Mutating a nanobody against an LXG domain protein

The target is an LXG domain-containing protein from Loigolactobacillus rennini: MTQIDLQRRYLQCVTFMITKLKMYVQGFRDYYQHYQALPTGKAADAERQALAVNFQRSLMNFKKLIHRFQALEVPVQYQQQHKLLVSLYQTYVTSLTTLAAALTDQKETASVEALQQRCQQSLVQIRTGLTTAYQLKQAF

The starting nanobody, numbered sequentially rather than by an antibody scheme, is: EVQLVESGGGLVQAGESLRLSCAASGSISRNAVWGWYRQPPGKQREGVAAIARFDLTKYAESVKGRFAISKANAKNTVYLQMNSLRPEDTAVYYCKVTQRGTEYWGQGTQVTVSS

Modelled complex:
């Protein structure tokens, strides 16, 4: 594969990751909001558990996507930024994993809300990195 | 308001090198994308190289491996190192900055490569 083909493919993959990140983030947010909106008490325990299972399943699929992104052949000029993006995704996955466990264990609302805030903070840096690569793709 | 001034153009022989500079006046966002474009005689303007935040770069196929874009943030300046120049690199070279949805262009600098 030529270096220009690799450049084009990599920028296309980063643009694809923008779309996928939006999709997964919306899914995680929807499961979390539905879970938090359920009434307290045992009557909703089965629905809470189903939402926690769905959150875990979505997280598993997201991890597979990140693994494929990490394994991309990367043009030399993008290698440092790619390593940064992968590490940012891994931080986000770690935060989501902690949140997923808290939902499964039915932790207190305040603890779960704090974990959700950490997940949101991790997203800001990922969004910045992806947007930068998208802007390059659009330049010409 | 941003103003861009290119410099470093000239007449050179094939195989030689030139370095273009583009200095910006005004405030440039760290999220800005700097670019070099060129318009060959009788042709449409085409992209040559771009550099974004984190020093991410992109090159046109025709210049990859020969040209290198870089920036000096402290000087508000972008550079284009052009090596192994060919007659088909003859063009007016333009600097562009894109930030906050607005494009700013320089006046252009002529590069002529004779055989």

Every structure and binding effect described here is a computed prediction, and none should be taken as an experimental result.

What happens if the nanobody takes Ala50→Ser + Leu56→Ser? Both positions are in CDR2, where Ala50 rests against the target's Phe140 and Leu56 against its Gln81 and Ala133. Predicted affinity is much lower, and no reliable binding pose emerges. Trading two nonpolar side chains for small polar ones probably weakens the packing, though their effects cannot be separated. The starting design remains the parent, the best so far and the one that receives the next mutations.

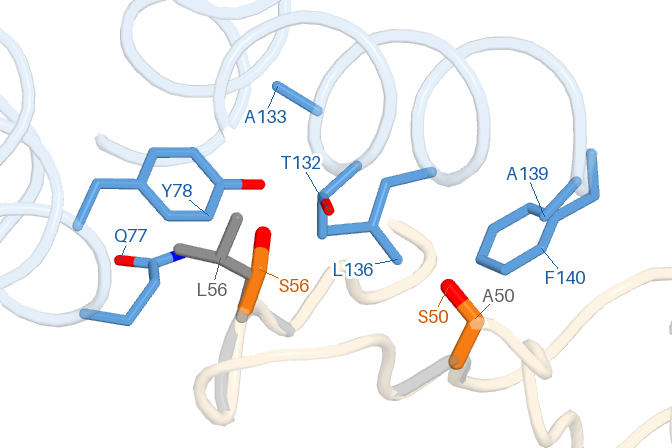
Leu56→Ser + Ala50→Ser near target Ala133, Leu136 and Phe140, with old side chains in gray, new ones in orange and target residues in blue. In every panel, a dashed line is a polar contact in that particular model; a bond that most other predictions lack is treated as absent in the text.

How does Leu56→Lys fare alone, at that same contact with target Gln81 and Ala133? It brings a large predicted loss, and the complex cannot be modelled with confidence. Lysine has a long carbon chain but ends in a charge, which is probably costly to bury against these uncharged residues.

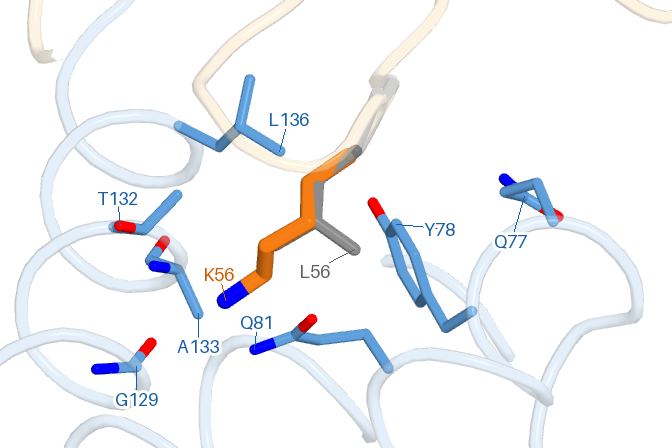
Leu56→Lys near target Gln81, Thr132, Ala133 and Leu136.

What about Arg53→Ser + Tyr59→Leu, also in CDR2? Arg53 lies against target Thr128, while Tyr59 only grazes target Phe140. Predicted affinity falls sharply, with no dependable pose. Serine may be too short to replace arginine's contact, but the mutation at 59 could contribute too.

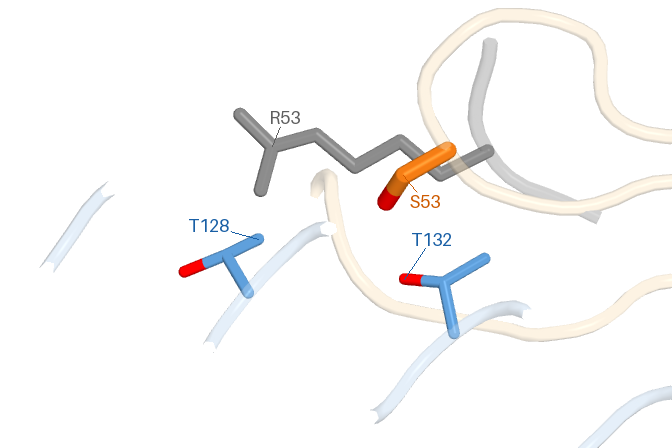
Arg53→Ser with target Thr128 and Thr132.

Does Leu56→Ile, which only moves a branch in the side chain touching target Gln81 and Ala133, make a difference? It gives a predicted gain, and this design becomes the parent. Ile56 keeps Ala133 and gives up Gln81, while picking up target Gln80, Leu84, Thr132 and Leu136. The new shape apparently fits a nonpolar side chain more fully against the target's helices.

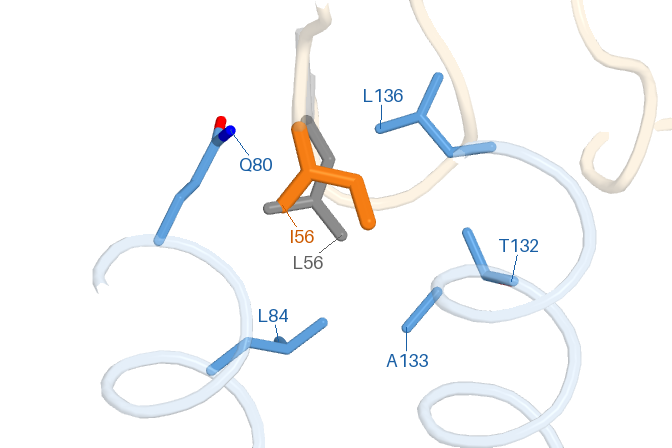
Leu56→Ile among target Gln80, Leu84, Thr132, Ala133 and Leu136.

What would you expect of Ala52→Ser + Arg53→Tyr? In this parent, Ala52 of CDR2 just brushes target Thr132 and Leu136, and Arg53 lies on target Thr128 and hydrogen bonds to Gln125. The predicted loss is large, and the binder finds no convincing placement. A rigid ring may be unable to follow arginine's path, or a hydroxyl may be unwelcome beside Leu136.

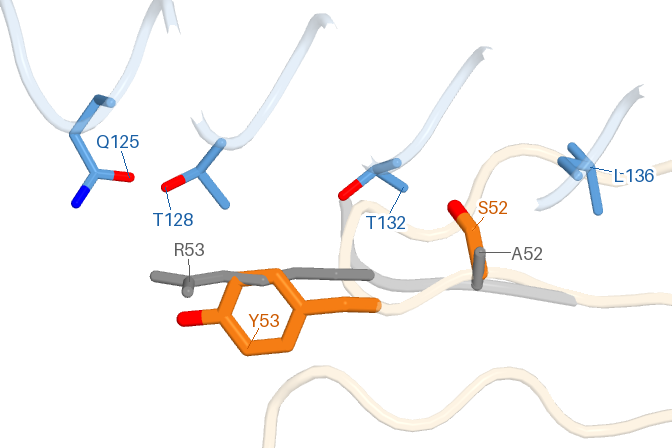
Arg53→Tyr + Ala52→Ser near target Gln125, Thr128, Thr132 and Leu136.

And Ala50→His + Thr57→Ser? Ala50 touches target Phe140, and Thr57, in CDR2, uses its backbone to hydrogen bond to target Gln80. Predicted affinity is lower. The nanobody adopts a different pose, in which neither new residue holds a steady contact. Histidine's polar ring may suit Phe140 poorly, although the loss of threonine's methyl group could also matter.

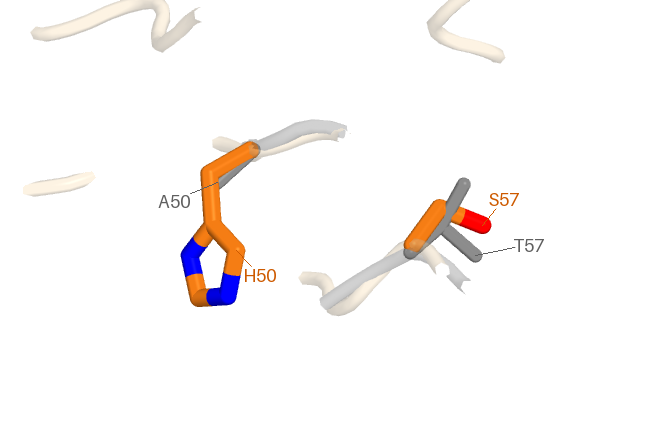
Ala50→His + Thr57→Ser, with no target residue close enough to draw.

Where does Ile56→Met + Arg100→Gly lead? Ile56 contacts target Gln80, Leu84, Thr132, Ala133 and Leu136, whereas Arg100, in CDR3, has no lasting contact. Predicted affinity is higher, and both mutations pass into the new parent. Met56 keeps Thr132, Ala133 and Leu136 and exchanges the others for Tyr78 and Gln81. Nearby, the backbone bond from binder Thr57 moves from Gln80 to Tyr78, binder Phe54 leaves Leu84 and Gly129 for Gln81, and binder Val33 meets Gln135. Flexible, nonpolar methionine plausibly lets the loop settle better. Gly100 makes no steady contact, but an indirect contribution cannot be excluded.

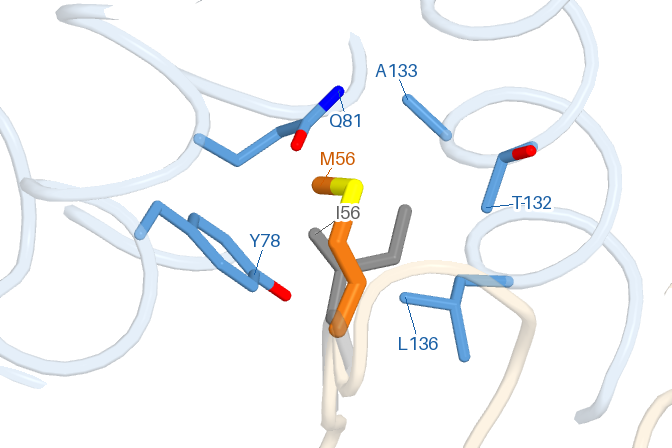
Ile56→Met among target Tyr78, Gln81, Thr132, Ala133 and Leu136.

Now what of Ala52→Val + Met56→Ser? Ala52 sits against target Leu136, and Met56 spans the patch from target Tyr78 to Leu136. Predicted affinity drops steeply, and no trustworthy pose is found. Serine would leave much of methionine's space empty, a likely cause, though valine may add crowding.

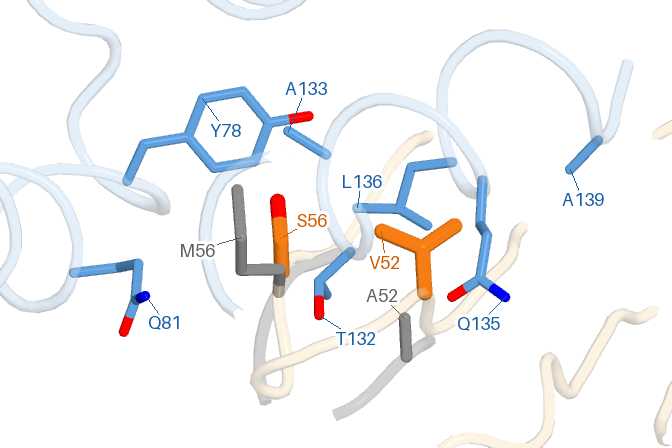
Met56→Ser + Ala52→Val near target Tyr78, Gln81, Thr132, Ala133 and Leu136.

How about Met56→Leu + Glu103→Lys? This puts the original residue back at the patch around target Ala133 and reverses a charge in CDR3 that has no stable contact. The result is a large predicted loss. Leu56 touches only Gln81, Lys103 stays unengaged, and binder Lys64 loses its hydrogen bond to target Gln77. Nonpolar character alone seems insufficient at 56, with shape also counting, but the charge reversal may share the responsibility.

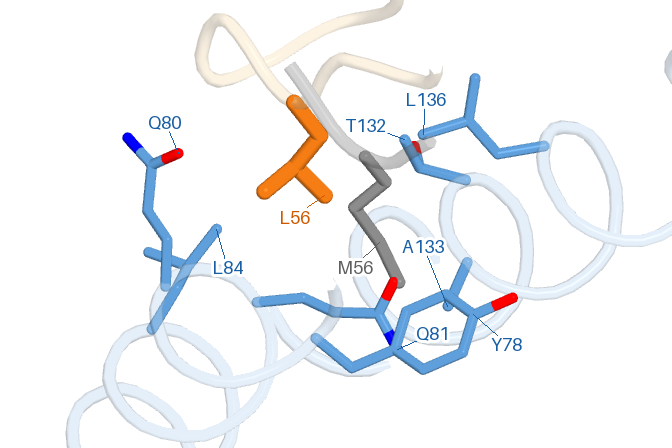
Met56→Leu near target Tyr78, Gln81, Thr132, Ala133 and Leu136.

What does Arg53→Phe do by itself, where arginine leans on target Thr128? Predicted affinity is far lower. Phe53 touches both Thr128 and Thr132, but its neighbor, binder Phe54, loses those very residues and contacts target Leu84 instead. The two rings seem to compete for one surface, so a contact added at one position can be a contact taken from the next.

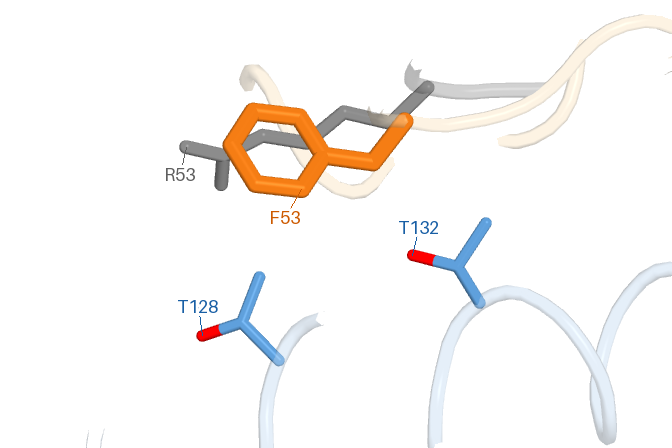
Arg53→Phe with target Thr128 and Thr132.

Consider Ile51→Trp, at a CDR2 position that hardly reaches target Leu136: what follows? A large predicted loss follows, although Trp51 has the same marginal contact. The contacts do not explain this. Residue 51 usually points into a nanobody's own core, where tryptophan might strain the base of the loop.

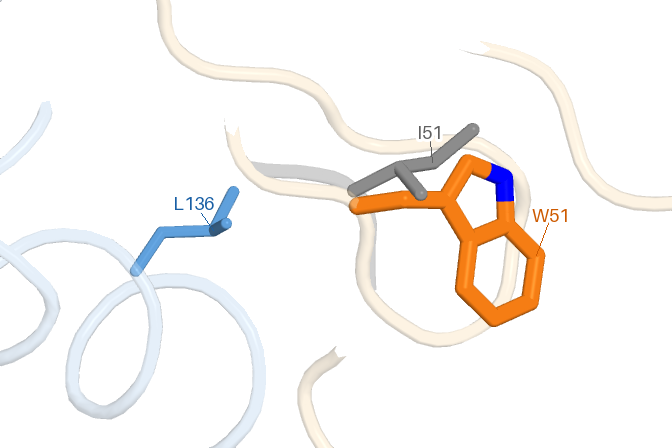
Ile51→Trp with target Leu136.

What if Arg53→Gly removes the side chain that meets target Thr128 altogether? Predicted affinity is lower, though by less than with phenylalanine. Gly53 only skims Thr132. Binder Phe54 moves off Gln81 and onto Leu84, Leu88 and Gly129, while binder Met56 and Thr57 both lose target Tyr78. Arginine may therefore help hold the whole loop in position.

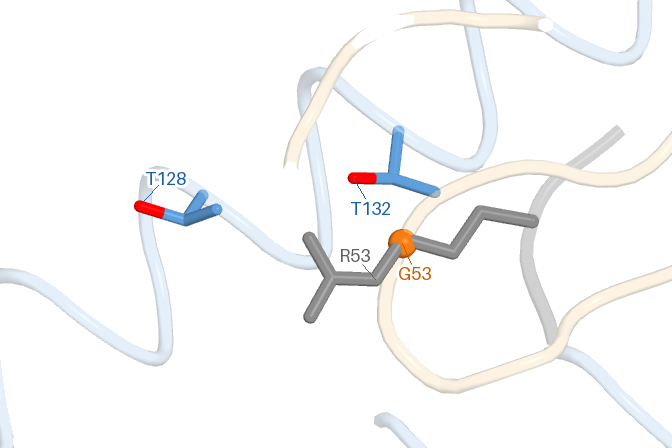
Arg53→Gly with target Thr128 and Thr132.

How does the design respond to Phe54→Thr + Thr57→Leu? Phe54, in CDR2, covers target Gln81, Thr128 and Thr132, and the backbone of Thr57 bonds to target Tyr78. There is a heavy predicted loss, with no credible pose. Threonine probably cannot bridge two helices as the ring does, though leucine at 57 may also interfere.

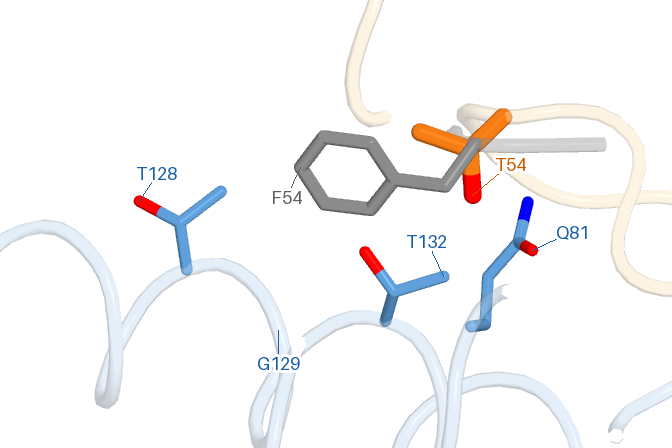
Phe54→Thr with target Gln81, Thr128, Gly129 and Thr132.

What comes of Ala52→Val + Tyr59→Leu? Ala52 contacts target Leu136, and Tyr59 makes a backbone hydrogen bond to target Gln7. Predicted affinity is lower. Leu59 keeps that bond, Val52 adds target Thr132 and Gln135, and the backbone of binder Asn31 bonds to Gln135. However, binder Tyr37 loses target Phe140, and binder Lys64 loses its bond to Gln77. Valine's bulk may nudge the nanobody away from those contacts, but neither mutation is isolated here.

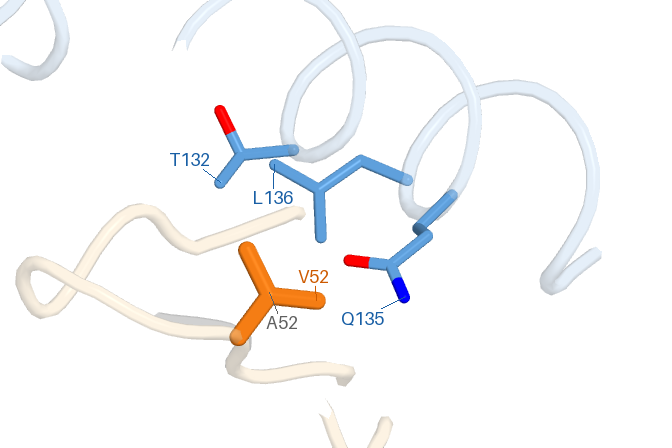
Ala52→Val with target Thr132, Gln135 and Leu136.

What about Ala50→Leu + Phe54→Trp? Ala50 touches target Phe140, and Phe54 lies across target Gln81, Thr128 and Thr132. This is a predicted gain, and the design becomes the parent. Leu50 reaches Leu136 as well as Phe140. Trp54 leaves Thr132, lies against Gln81, Leu84, Leu85, Leu88, Gln125, Thr128 and Gly129, and bonds to Gln81 through its backbone. Binder Thr57 gains hydrogen bonds to Gln77 and binder Lys64 meets Ile4, while binder Tyr37 loses its bond to the backbone of Ala139. Both larger side chains probably fill nonpolar space, notably the leucine-lined groove beside Gly129, but their shares are unknown.

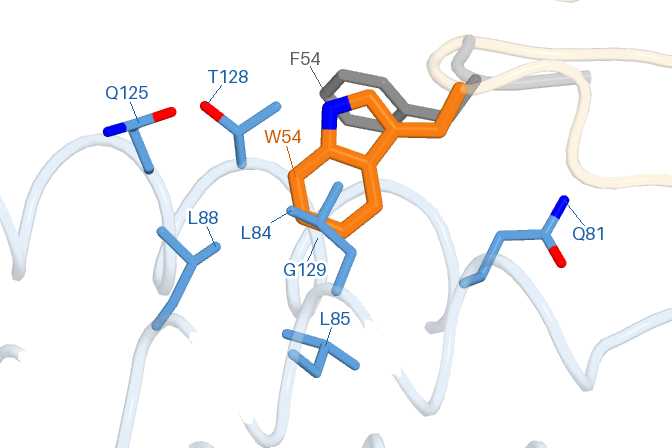
Phe54→Trp among target Gln81, Leu84, Leu85, Leu88, Gln125, Thr128 and Gly129.

What is the effect of Lys58→Trp? This CDR2 lysine runs past target Gln7, Leu11, Leu136 and Phe140 and hydrogen bonds to the backbone of Leu136, Lys137 and Phe140. Predicted affinity is much lower, and no pose is well supported. Lysine's amino group probably caps the end of the target's helix, where carbonyl oxygens lack partners. Tryptophan has neither the charge nor the slim shape for that job.

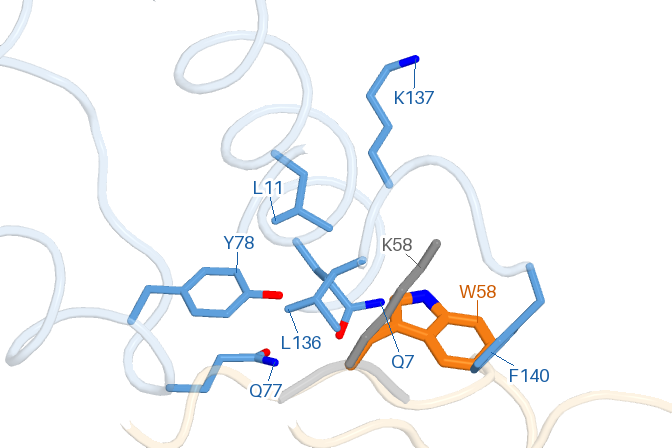
Lys58→Trp near target Gln7, Leu11, Leu136, Lys137 and Phe140.

And how does Met56→Tyr + Lys58→Gln turn out? Met56 fills the patch around target Ala133, and Lys58 holds the helix end at target Phe140. The predicted loss is large. The nanobody lands elsewhere, with Tyr56 on the target's Ala50 and Val53, and Gln58 touching its Ala46 and bonding to its Gln49. Altering two central residues at once likely leaves too little to favor the original site.

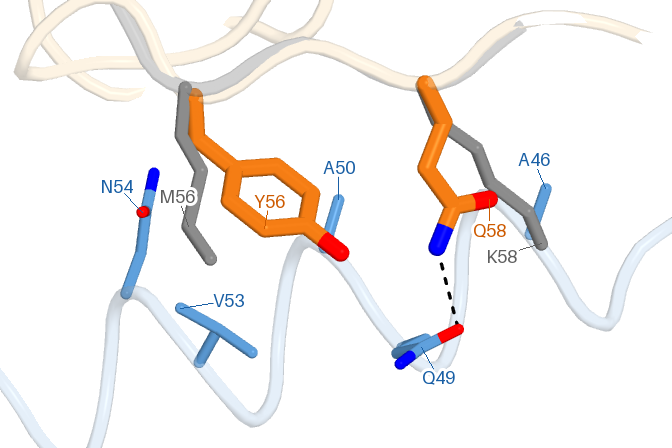
Met56→Tyr + Lys58→Gln with target Ala46, Gln49, Ala50, Val53 and Asn54.

What does Asn31→Leu do in CDR1, where asparagine makes only glancing contact with target Gln135? Predicted affinity falls a long way, and the pose becomes uncertain. So faint a contact does not account for this, and asparagine may instead support the loop's shape.

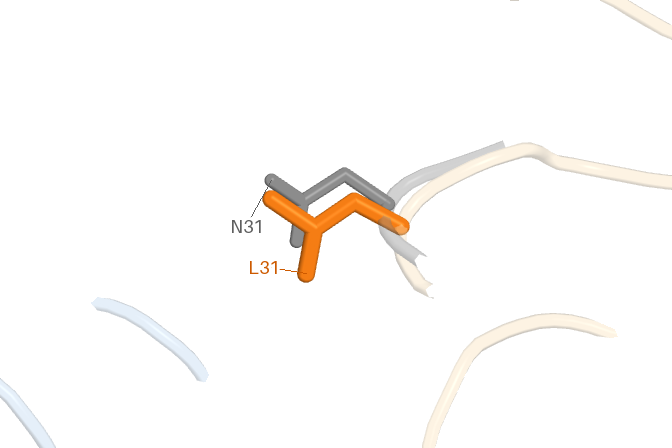
Asn31→Leu, with no target residue near enough to show.

The best design overall carries Ala50→Leu + Phe54→Trp + Leu56→Met + Arg100→Gly. Its predicted affinity is far higher than that of the start, and its interface is modelled with confidence.

Its sequence is: EVQLVESGGGLVQAGESLRLSCAASGSISRNAVWGWYRQPPGKQREGVALIARWDMTKYAESVKGRFAISKANAKNTVYLQMNSLRPEDTAVYYCKVTQGGTEYWGQGTQVTVSS

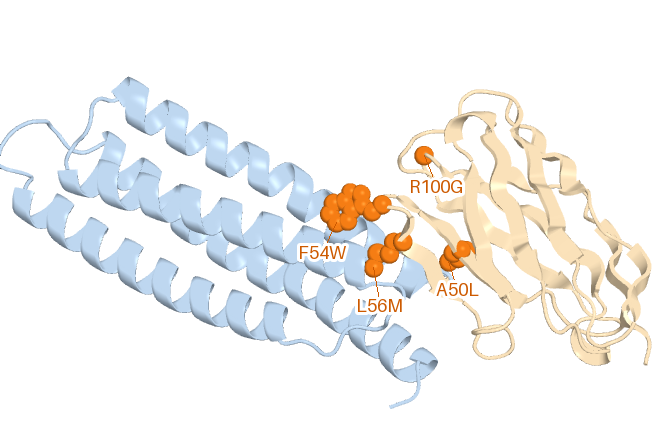
The whole final complex, with the target in pale blue, the nanobody in pale orange and the side chains that differ from the start as orange spheres.

So what does this target want from a binder? The predictions favor an interface carried by CDR2, with fitted nonpolar side chains at three positions: a large aromatic at 54 for the groove by target Leu84, Leu85 and Leu88, methionine at 56 for the patch between target Tyr78 and Leu136, and leucine at 50 against target Leu136 and Phe140. Each of these arrived alongside another mutation, so the evidence supports the combination more firmly than any one choice.

Around them, the predictions favor keeping the binder's Lys58 to bond with the target's helix end, Arg53 on target Thr128, Thr57 bonding to target Gln77 and Tyr78, and a small Ala52 beside target Leu136. At the rim, binder Val33 meets Gln135, Tyr59 bonds to Gln7, and the framework's Glu61 and Lys64 reach the target's N-terminal helix.

The predictions disfavor lysine at 56, phenylalanine or glycine at 53, and tryptophan at 58, and designs with small polar residues at 50, 54 or 56 also rank poorly. They warn, too, against treating lightly engaged positions as free to change, since single mutations at binder Ile51 and Asn31 each bring a large predicted loss.